# Engineering a nanobody against a Rieske domain-containing protein

The target is a Rieske domain-containing protein from a Pelagibacterales bacterium.

Target sequence: MVNSNSNIYKGYNQAKPVGYDKEISHTNFGTPGGEYLRRYWHPVALTSEVSTTPLQIKILGEDLVIFKTTKNKIGLVHKNCPHRRASLVYGKCETNGIRCCYHGWLFSPDGEILETPGEDPDSKQAEQVRKKFKLGAYPIKEFNGIVFAYMGPPEKIPHFLIMMRMKFQIL

Starting nanobody, numbered sequentially rather than by an antibody scheme: QVQLVESGGGLVRTGGSLRLSCAASGSLSSLTMFKWYRQAPGLQREWIATIWTPFVMRYASSVEGRFTGSRENEETVYLYLNNLEPEDTAVYYCEVIDLGRRESYWGQGTQVTVSS

Here is the predicted structure of the unmutated complex.
């Protein structure tokens, strides 16, 4: 199962360094502090705060969007749609994912491209679009009304319940 | 009993910067979240930032890019106010939500005044 996580959750491998900001530079992607901190599950929202209205959130220097589908699946994805960099904060949460407001691309909570309007999904063009454009996504766990995220290497996800007991003592 | 004290407010010119501090006294659980709010005269209190851990932050669109939160430790958070404008004039409040104890605490606020 470890390898399947790395095939799905592309957020860590697609993360880009943010621009310089001395107030957050020691935890940005690629810094020693950022790499250490990414190896843990972190609380990022209350479950009650996450709805079909996308929310912008900054985690470890990354600008992200957290959202809930109409089937109550929670996703944490990079803020900018990879097509034209429109913000997914303005996207529409649907049954299977979040739809970008600009050209209507639909992304799953796992960051997969589900629809690219105007393309035949079985065409060579649609296949090349899926290869060229990727939306980074991060694993999510809900526990006791709190949404947790893991932003480290997907093959190294710590066991969630063990970490909750050891770090937060909430089991 | 937990008490929060905000500090760092004051008078600053347009384009200036301030650092607000919020410090908790007393014992908090290991699962807490801090929020910053502001209230301008005659307006409703407005949420402006949420600080979970030193690296998990959320901002209102009105301050995104200009304000930055940070968390120094379990009891202390900051809010860096940059490129201030007269409409940022308000009393700034800090709240800590202690999820382990199911309680929240508020500070008394610190005044920020931005002059032309």
């Amino acid at each position: 199962m470890v390898n399947s996580n790395s095939n799905i959750y592309k957020g860590y491998n697609q993360a880009k360094p943010v621009g310089y900001d001395k107030e957050i530079s020691h935890t940005n992607f690629g810094t020693p502090g950022g790499e250490y901190l990414r190896r843990y599950w972190h609380p990022v929202a209350l479950t009650s705060e996450v709805s079909t209205t996308p929310l912008q959130i900054k985690i470890l220097g990354e600008d992200l969007v957290i959202f809930k589908t109409t089937k109550n699946k929670i996703g944490l994805v990079h803020k900018n749609c990879p097509h034209r960099r429109a913000s997914l904060v303005y996207g529409k949460c649907e049954t299977n994912g979040i739809r970008c407001c600009y050209h209507g691309w639909l992304f799953s909570p796992d960051g997969e491209i589900l629809e690219t309007p105007g393309e035949d999904p079985d065409s060579k063009q649609a296949e090349q679009v899926r290869k060229k454009f990727k939306l980074g996504a991060y694993p999510i766990k809900e526990f006791n009304g709190i949404v947790f995220a893991y932003m480290g290497p997907p093959e190294k996800i710590p066991h969630f319940l063990i970490m909750m007991r050891m770090k937060f003592q909430i089991l | 009993q937990v008490q929060l004290v905000e500090s760092g407010g004051g008078l600053v010119r347009t384009g200036g910067s301030l650092r607000l501090s919020c410090a908790a006294s007393g014992s908090l659980s290991s699962l807490t979240m801090f929020k910053w709010y502001r209230q301008a005269p005659g307006l409703q209190r407005e949420w402006i930032a949420t600080i979970w851990t030193p690296f998990v932050m959320r901002y209102a669109s009105s301050v995104e890019g200009r304000f930055t939160g940070s968390r120094e430790n379990e009891e202390t958070v900051y809010l860096y106010l940059n490129n201030l404008e007269p409409e940022d004039t308000a009393v700034y409040y800090c709240e800590v939500i202690d999820l382990g104890r199911r309680e929240s605490y508020w500070g008394q606020g610190t005044q920020v005044t931005v002059s032309s």

Every structure and effect on binding described here comes from computation, not experiment.

## 1. Tyr59→Ala and Leu99→Asp

The Tyr59→Ala, Leu99→Asp mutant is predicted to lose affinity. In the parent, the best design so far, Tyr59 lies against target Lys58, and Leu99 against target Leu46 and Ile146. Alanine removes a ring, and aspartate brings charge to a nonpolar patch. Either could be responsible, and the mutant cannot be placed reliably on the target.

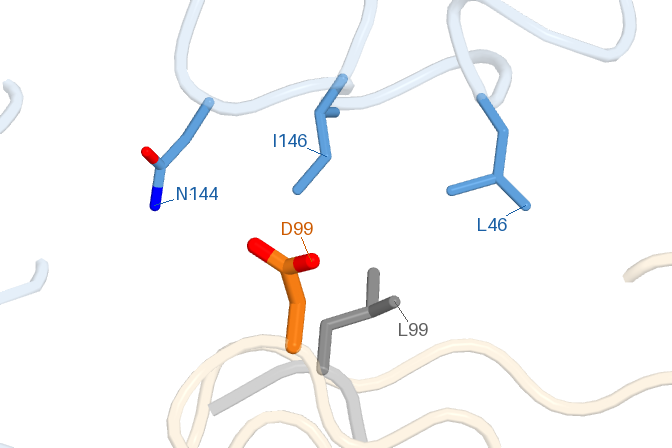
Leu99→Asp, with the old side chain gray, the new one orange, and target Leu46, Asn144 and Ile146 blue. In every panel, a dashed line is a polar contact in that particular model; a bond that most other predictions lack is treated as absent in the text.

## 2. Val56→Gly

If Val56→Gly is applied, binding is expected to go down. Val56, in the binder's CDR2 loop, nestles among target Val44, Ile57 and Ile59. No dependable binding mode emerges for the mutant, but glycine probably leaves this hydrophobic site empty and loosens the backbone.

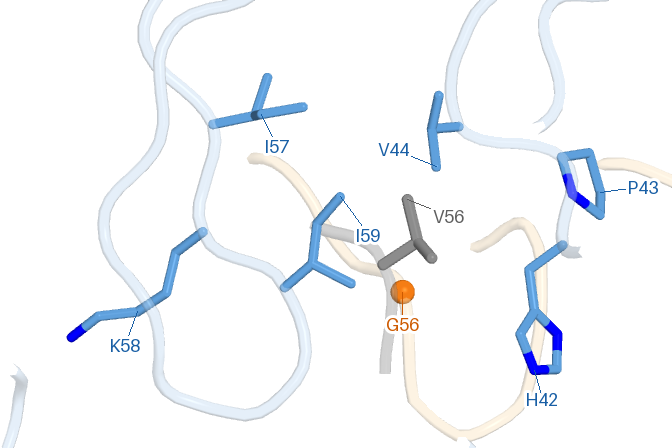
Val56→Gly beside target Val44, Ile57 and Ile59.

## 3. Ser30→Leu and Phe55→Ser

According to the prediction, Ser30→Leu with Phe55→Ser makes the binder worse at holding the target. The parent's Ser30 hydrogen-bonds to the backbone of target Phe168, while Phe55 rests on target Leu37 and Leu60. Leucine has no hydroxyl and serine little nonpolar surface, so both sites may suffer, although the mutant's position is uncertain.

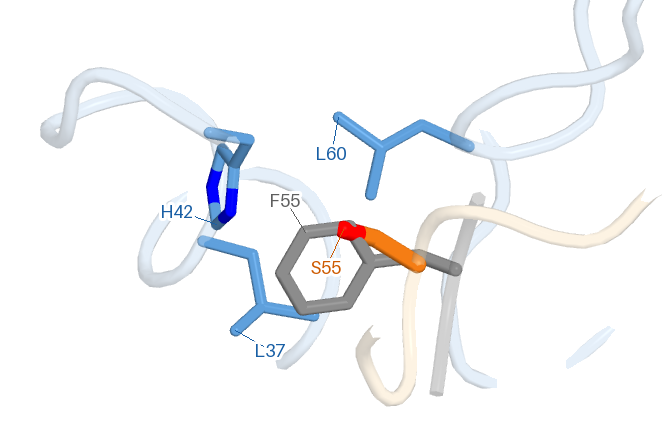
Phe55→Ser with target Leu37, His42 and Leu60.

## 4. Phe55→Trp and Arg58→Lys

Phe55→Trp with Arg58→Lys counts as a heavy loser for predicted binding. Tryptophan may be too bulky beside target Leu37 and Leu60, and lysine may not reproduce arginine's fit against target Leu55 and Ile57. Without a trustworthy model of the complex, neither explanation can be preferred.

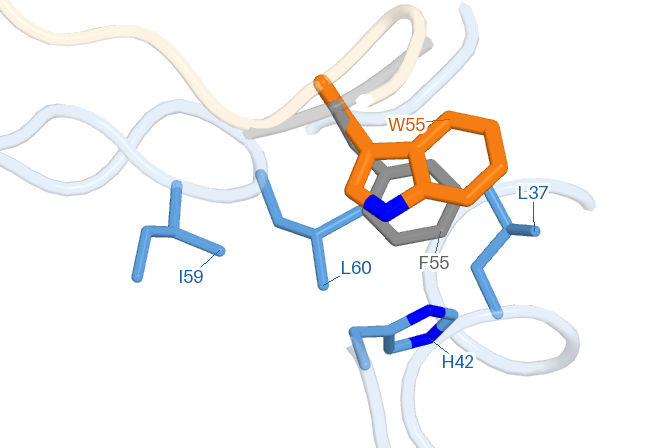
Phe55→Trp near target Leu37, His42, Ile59 and Leu60.

## 5. Gly100→Val

The Gly100→Val mutant gains predicted affinity. Gly100, in CDR3, has no consistent partner, whereas valine just grazes target Ile170. So light a contact hardly explains the gain, and valine may also help by restricting the loop's flexibility. This mutant becomes the parent.

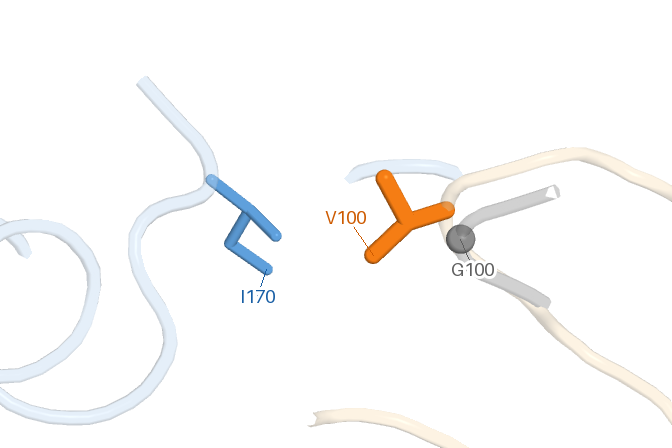
Gly100→Val and target Ile170.

## 6. Thr53→Ala and Arg58→Trp

With Thr53→Ala and Arg58→Trp applied, computed binding falls sharply. In the parent, Thr53 touches target Pro43, and Arg58 runs along target Leu55, Gln56 and Ile57. The pair shortens one side chain and exchanges a flexible cation for a rigid ring system. Either may spoil the fit, but the new contacts cannot be assigned with confidence.

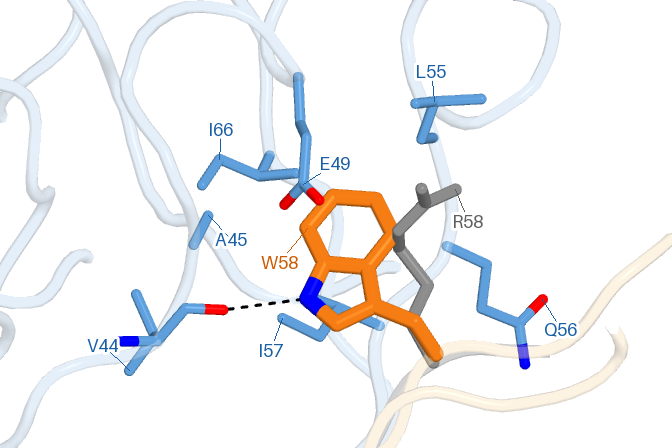
Arg58→Trp with target Glu49, Leu55, Gln56 and Ile57.

## 7. Trp52→Met and Met57→Phe

According to the prediction, Trp52→Met with Met57→Phe makes the binder better at holding the target. Met52 retains tryptophan's contacts with target Pro43, Val44 and Ala45, but gives up those with target Leu46 and Ile146 and the hydrogen bond to the Val44 backbone. Phe57 preserves a main-chain hydrogen bond with target Lys58, while Ser30 loses its bond to target Phe168.

These losses do not explain an improvement, and neither substitution can be credited alone. Both pass into the new parent, joining Val100.

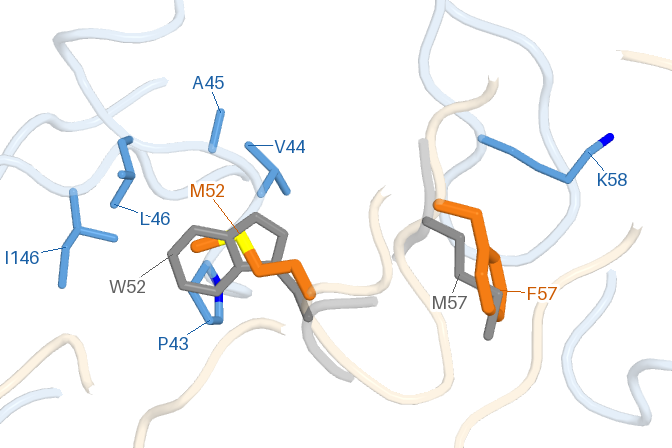
Trp52→Met and Met57→Phe with target Pro43, Val44, Ala45, Leu46, Lys58 and Ile146.

## 8. Phe55→Glu

Phe55→Glu is a loser for modelled binding. Like phenylalanine, glutamate touches target Thr27, Leu37 and Leu60 and keeps the main-chain bond to Leu60. It adds a hydrogen bond to target Thr27, and Ser30 regains its bond to target Phe168. The cost of stripping water from a carboxylate beside leucines probably outweighs these additions.

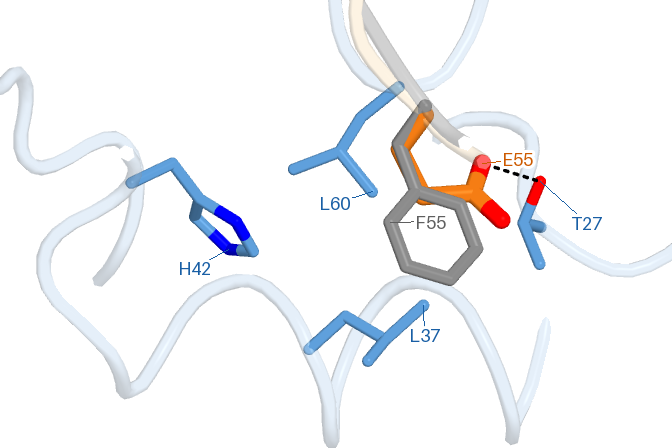
Phe55→Glu among target Thr27, Leu37, His42 and Leu60.

## 9. Val56→Phe and Arg58→Ala

The Val56→Phe, Arg58→Ala mutant suffers a large loss of predicted affinity. In the present parent, Arg58 forms a salt bridge with target Glu49 and leans on target Ile57. Alanine cannot supply that charge, and phenylalanine may overfill valine's site among target Val44, Ile57 and Ile59. Both explanations are tentative because the mutant has no well-defined placement.

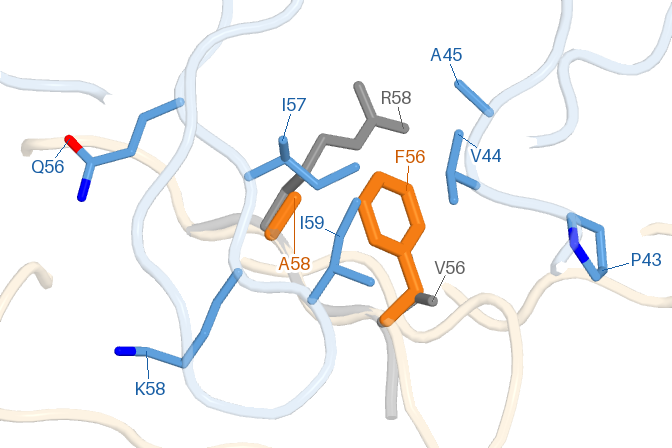
Val56→Phe and Arg58→Ala, laid onto the parent's pose, with target Val44, Gln56, Ile57 and Ile59.

## 10. Arg58→Asp

If Arg58→Asp is applied alone, binding is expected to drop steeply. The substitution puts a short, negative side chain where arginine pairs with target Glu49 and covers target Ile57. Repulsion and lost packing are likely causes, although the mutant's geometry is unresolved.

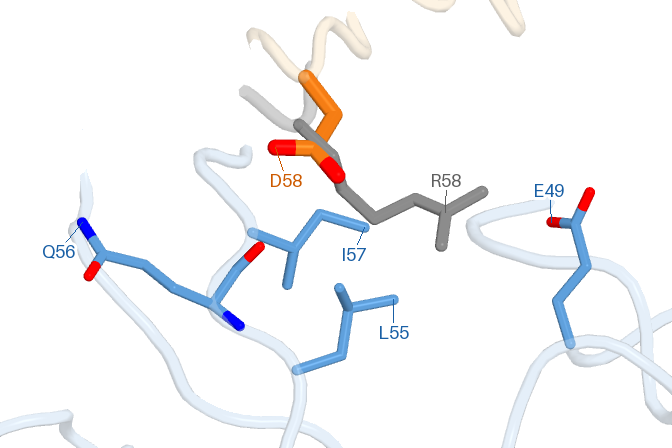
Arg58→Asp near target Glu49, Leu55, Gln56 and Ile57.

## 11. Arg58→Lys and Arg102→Lys

In the prediction, Arg58→Lys with Arg102→Lys weakens the binder's hold. Lys58 keeps the salt bridge to target Glu49 and the contact with Ile57, and also reaches target Leu55 and hydrogen-bonds to the Val44 backbone. In CDR3, Arg102's hydrogen bond to the backbone of target Asn144 gives way to a glancing touch, and Leu99 leaves target Leu46. Conserving charge appears insufficient at one or both positions.

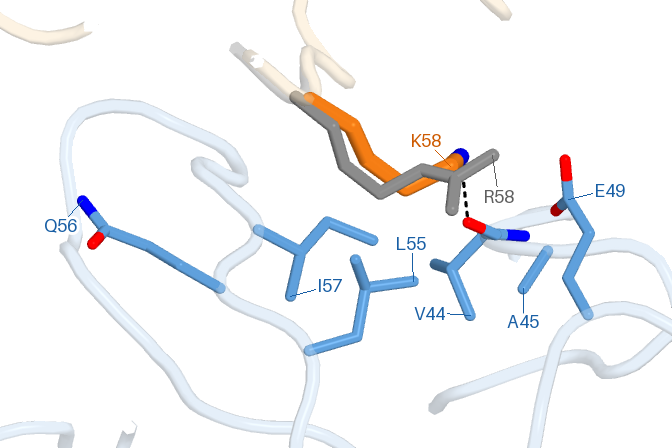
Arg58→Lys with target Val44, Glu49, Leu55 and Ile57.

## 12. Val56→Thr

Val56→Thr is roughly neutral for predicted binding. Threonine maintains contact with target Val44 and Ile57 but not Ile59, and Phe55 parts from target Thr27. Since glycine is unfavorable here, the branched shape that threonine shares with valine may matter more than a wholly nonpolar surface. The parent keeps valine.

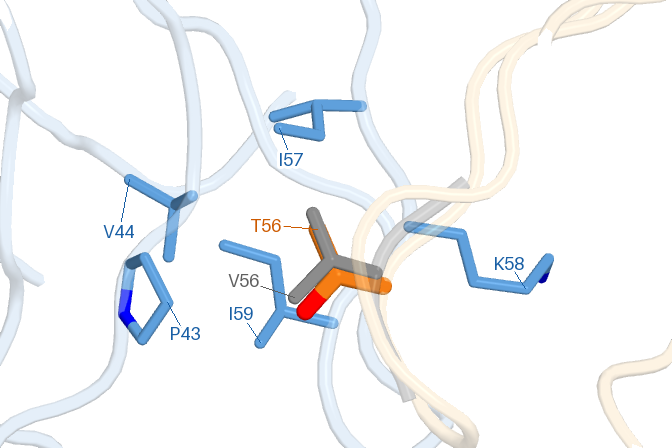
Val56→Thr beside target Val44, Ile57 and Ile59.

## 13. Met52→Leu and Phe55→Leu

The Met52→Leu, Phe55→Leu mutant shows a steep loss of computed affinity. Leu52 still meets target Pro43 and Val44 but misses Ala45. Leu55 retains all of phenylalanine's partners, and Ser30 recovers its bond to target Phe168. Such modest contact changes do not account for the size of the loss or reveal which substitution causes it.

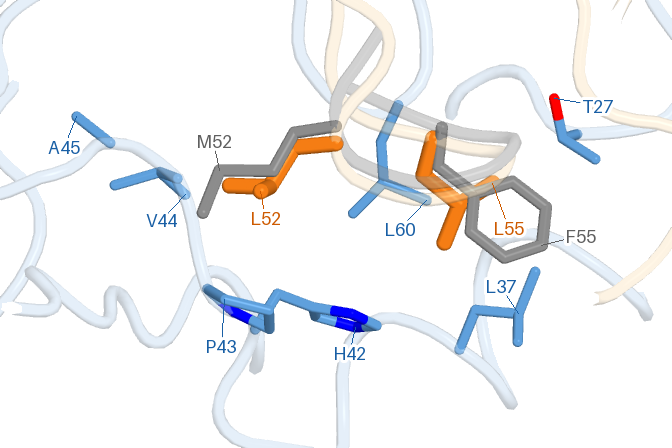
Met52→Leu and Phe55→Leu with target Thr27, Leu37, Pro43, Val44, Ala45 and Leu60.

## 14. Leu31→Phe

If Leu31→Phe is applied, predicted binding stays about flat. Leu31, in CDR1, contacts target Pro43 and Phe168, and the larger ring also reaches target Ile146. Meanwhile Leu99 loses target Leu46, so the gain and loss may cancel. The parent is unchanged.

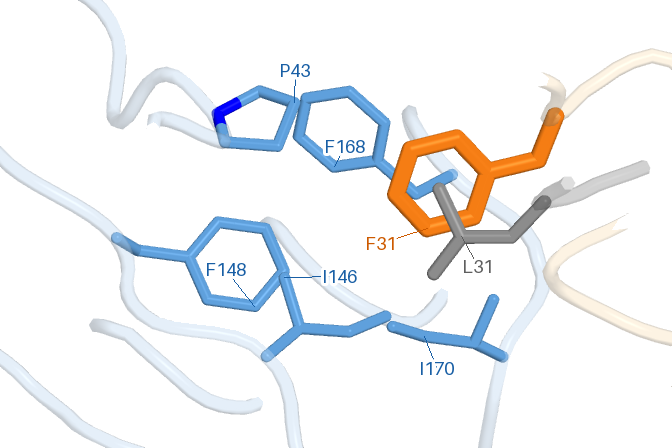
Leu31→Phe among target Pro43, Ile146, Phe148, Phe168 and Ile170.

## 15. Phe55→Val and Leu99→Tyr

According to the prediction, Phe55→Val with Leu99→Tyr makes the binder far worse at holding the target. Val55 keeps target Thr27 and Leu60 but falls short of Leu37. Tyr99 meets target Leu46 and Ile146 as leucine does, and Ser30 again bonds to target Phe168. Valine may be too small or tyrosine too large, but the contacts leave the cause unclear.

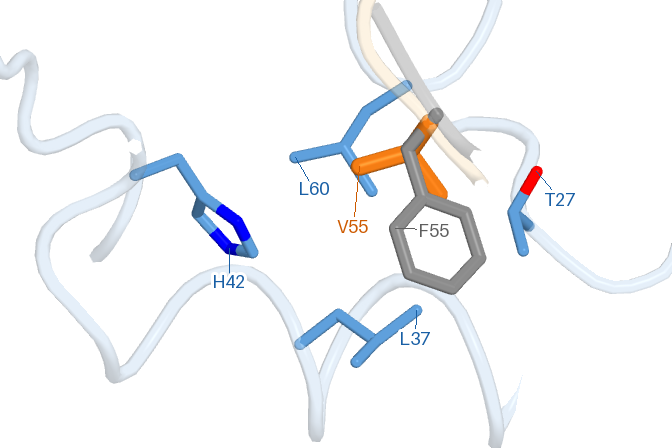
Phe55→Val with target Thr27, Leu37, His42 and Leu60.

## 16. Leu31→Phe and Phe55→Gly

Leu31→Phe with Phe55→Gly is a heavy loser for modelled binding. Phe31 adds target Ile146, Phe148 and Ile170 to leucine's partners, Arg102 gains a hydrogen bond to target Asn144, and Leu99 loses target Leu46. Gly55 keeps the main-chain bond but forfeits all packing against target Thr27, Leu37 and Leu60. Because Leu31→Phe alone is neutral, glycine is the likely cause.

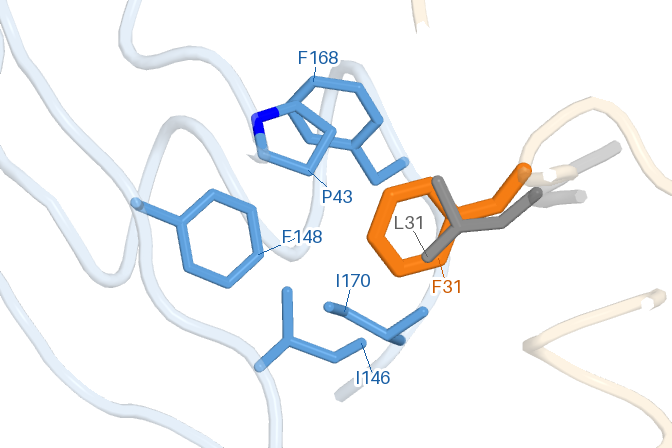
Leu31→Phe in the double mutant, with target Pro43, Ile146, Phe148, Phe168 and Ile170.

## 17. Leu31→Gln

The Leu31→Gln mutant is predicted to lose affinity. Glutamine stays against target Phe168 but no longer meets Pro43, and Leu99 loses target Leu46. The latter change also accompanies the neutral Leu31→Phe, so a polar amide's poor match to this hydrophobic patch is the more plausible explanation.

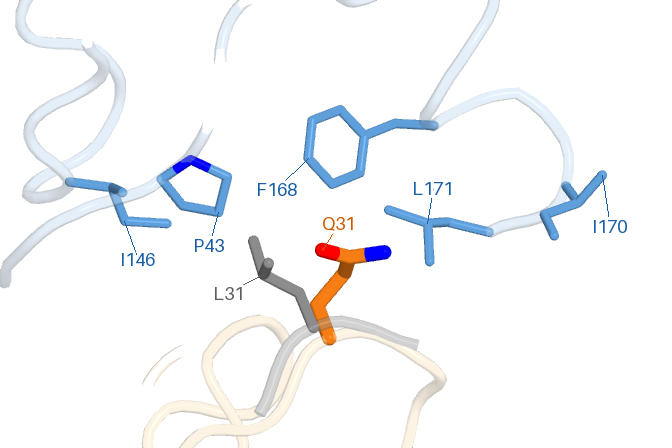
Leu31→Gln near target Pro43, Ile146, Phe168 and Ile170.

## 18. Leu31→Phe and Phe55→Ile

If Leu31→Phe and Phe55→Ile are applied together, binding is expected to go up. Phe31 keeps target Pro43 and Phe168 and adds Ile146 and Ile170. Ile55 exchanges target Thr27 and Leu37 for His42, while retaining both packing and the main-chain bond with target Leu60. Leu99 withdraws from target Leu46 and Ile146.

Since Leu31→Phe alone is neutral, isoleucine appears to make the difference, although it may need Phe31 to do so. Both substitutions are kept.

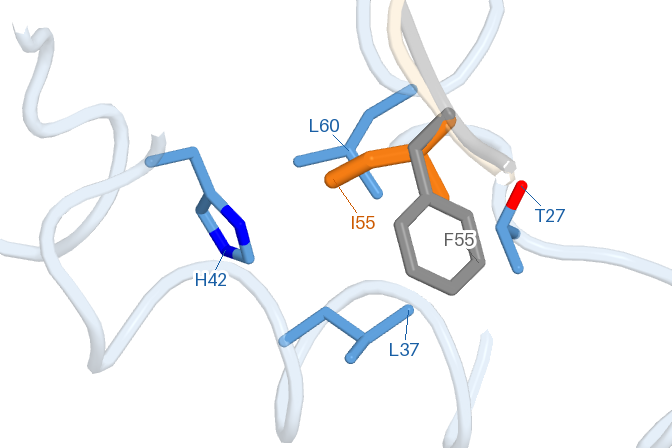
Phe55→Ile with target Thr27, Leu37, His42 and Leu60.

## The final design and what the target favors

The best design carries Leu31→Phe, Trp52→Met, Phe55→Ile, Met57→Phe and Gly100→Val. Its predicted binding is far better than that of the starting nanobody, and its interface is modelled with confidence.

Final sequence: QVQLVESGGGLVRTGGSLRLSCAASGSLSSFTMFKWYRQAPGLQREWIATIMTPIVFRYASSVEGRFTGSRENEETVYLYLNNLEPEDTAVYYCEVIDLVRRESYWGQGTQVTVSS

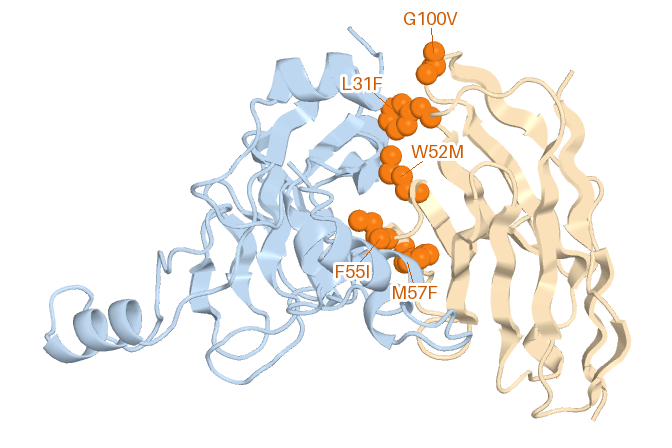
The final complex, with the target pale blue, the binder pale orange and side chains that differ from the start shown as orange spheres.

The predictions favor a CDR2 whose backbone pairs with the target's, through binder residues 55 and 57 and target Leu60 and Lys58. Around this pairing they favor closely fitting, mostly nonpolar side chains. Position 56 suits a small branched residue, valine or threonine. Position 31 suits leucine or phenylalanine against target Pro43 and Phe168. Position 55 does best with isoleucine in the presence of Phe31, but other aliphatic residues are not safe substitutes: the double mutants containing leucine or valine there fare far worse. Met52, lying along target Pro43 to Ala45, is supported only together with Phe57, whereas Val100 helps on its own.

Polar contacts complete the modelled interface. Position 58 favors a long, positive side chain, with arginine joining Lys35 in salt bridges to target Glu49, and Arg102 bonds to the backbone of target Asn144.

The predictions disfavor glycine at binder positions 55 and 56, acidic residues at 55 and 58, glutamine at 31, and replacing both Arg58 and Arg102 with lysine. They appear to reward the right shape and polarity at each site more than additional contacts.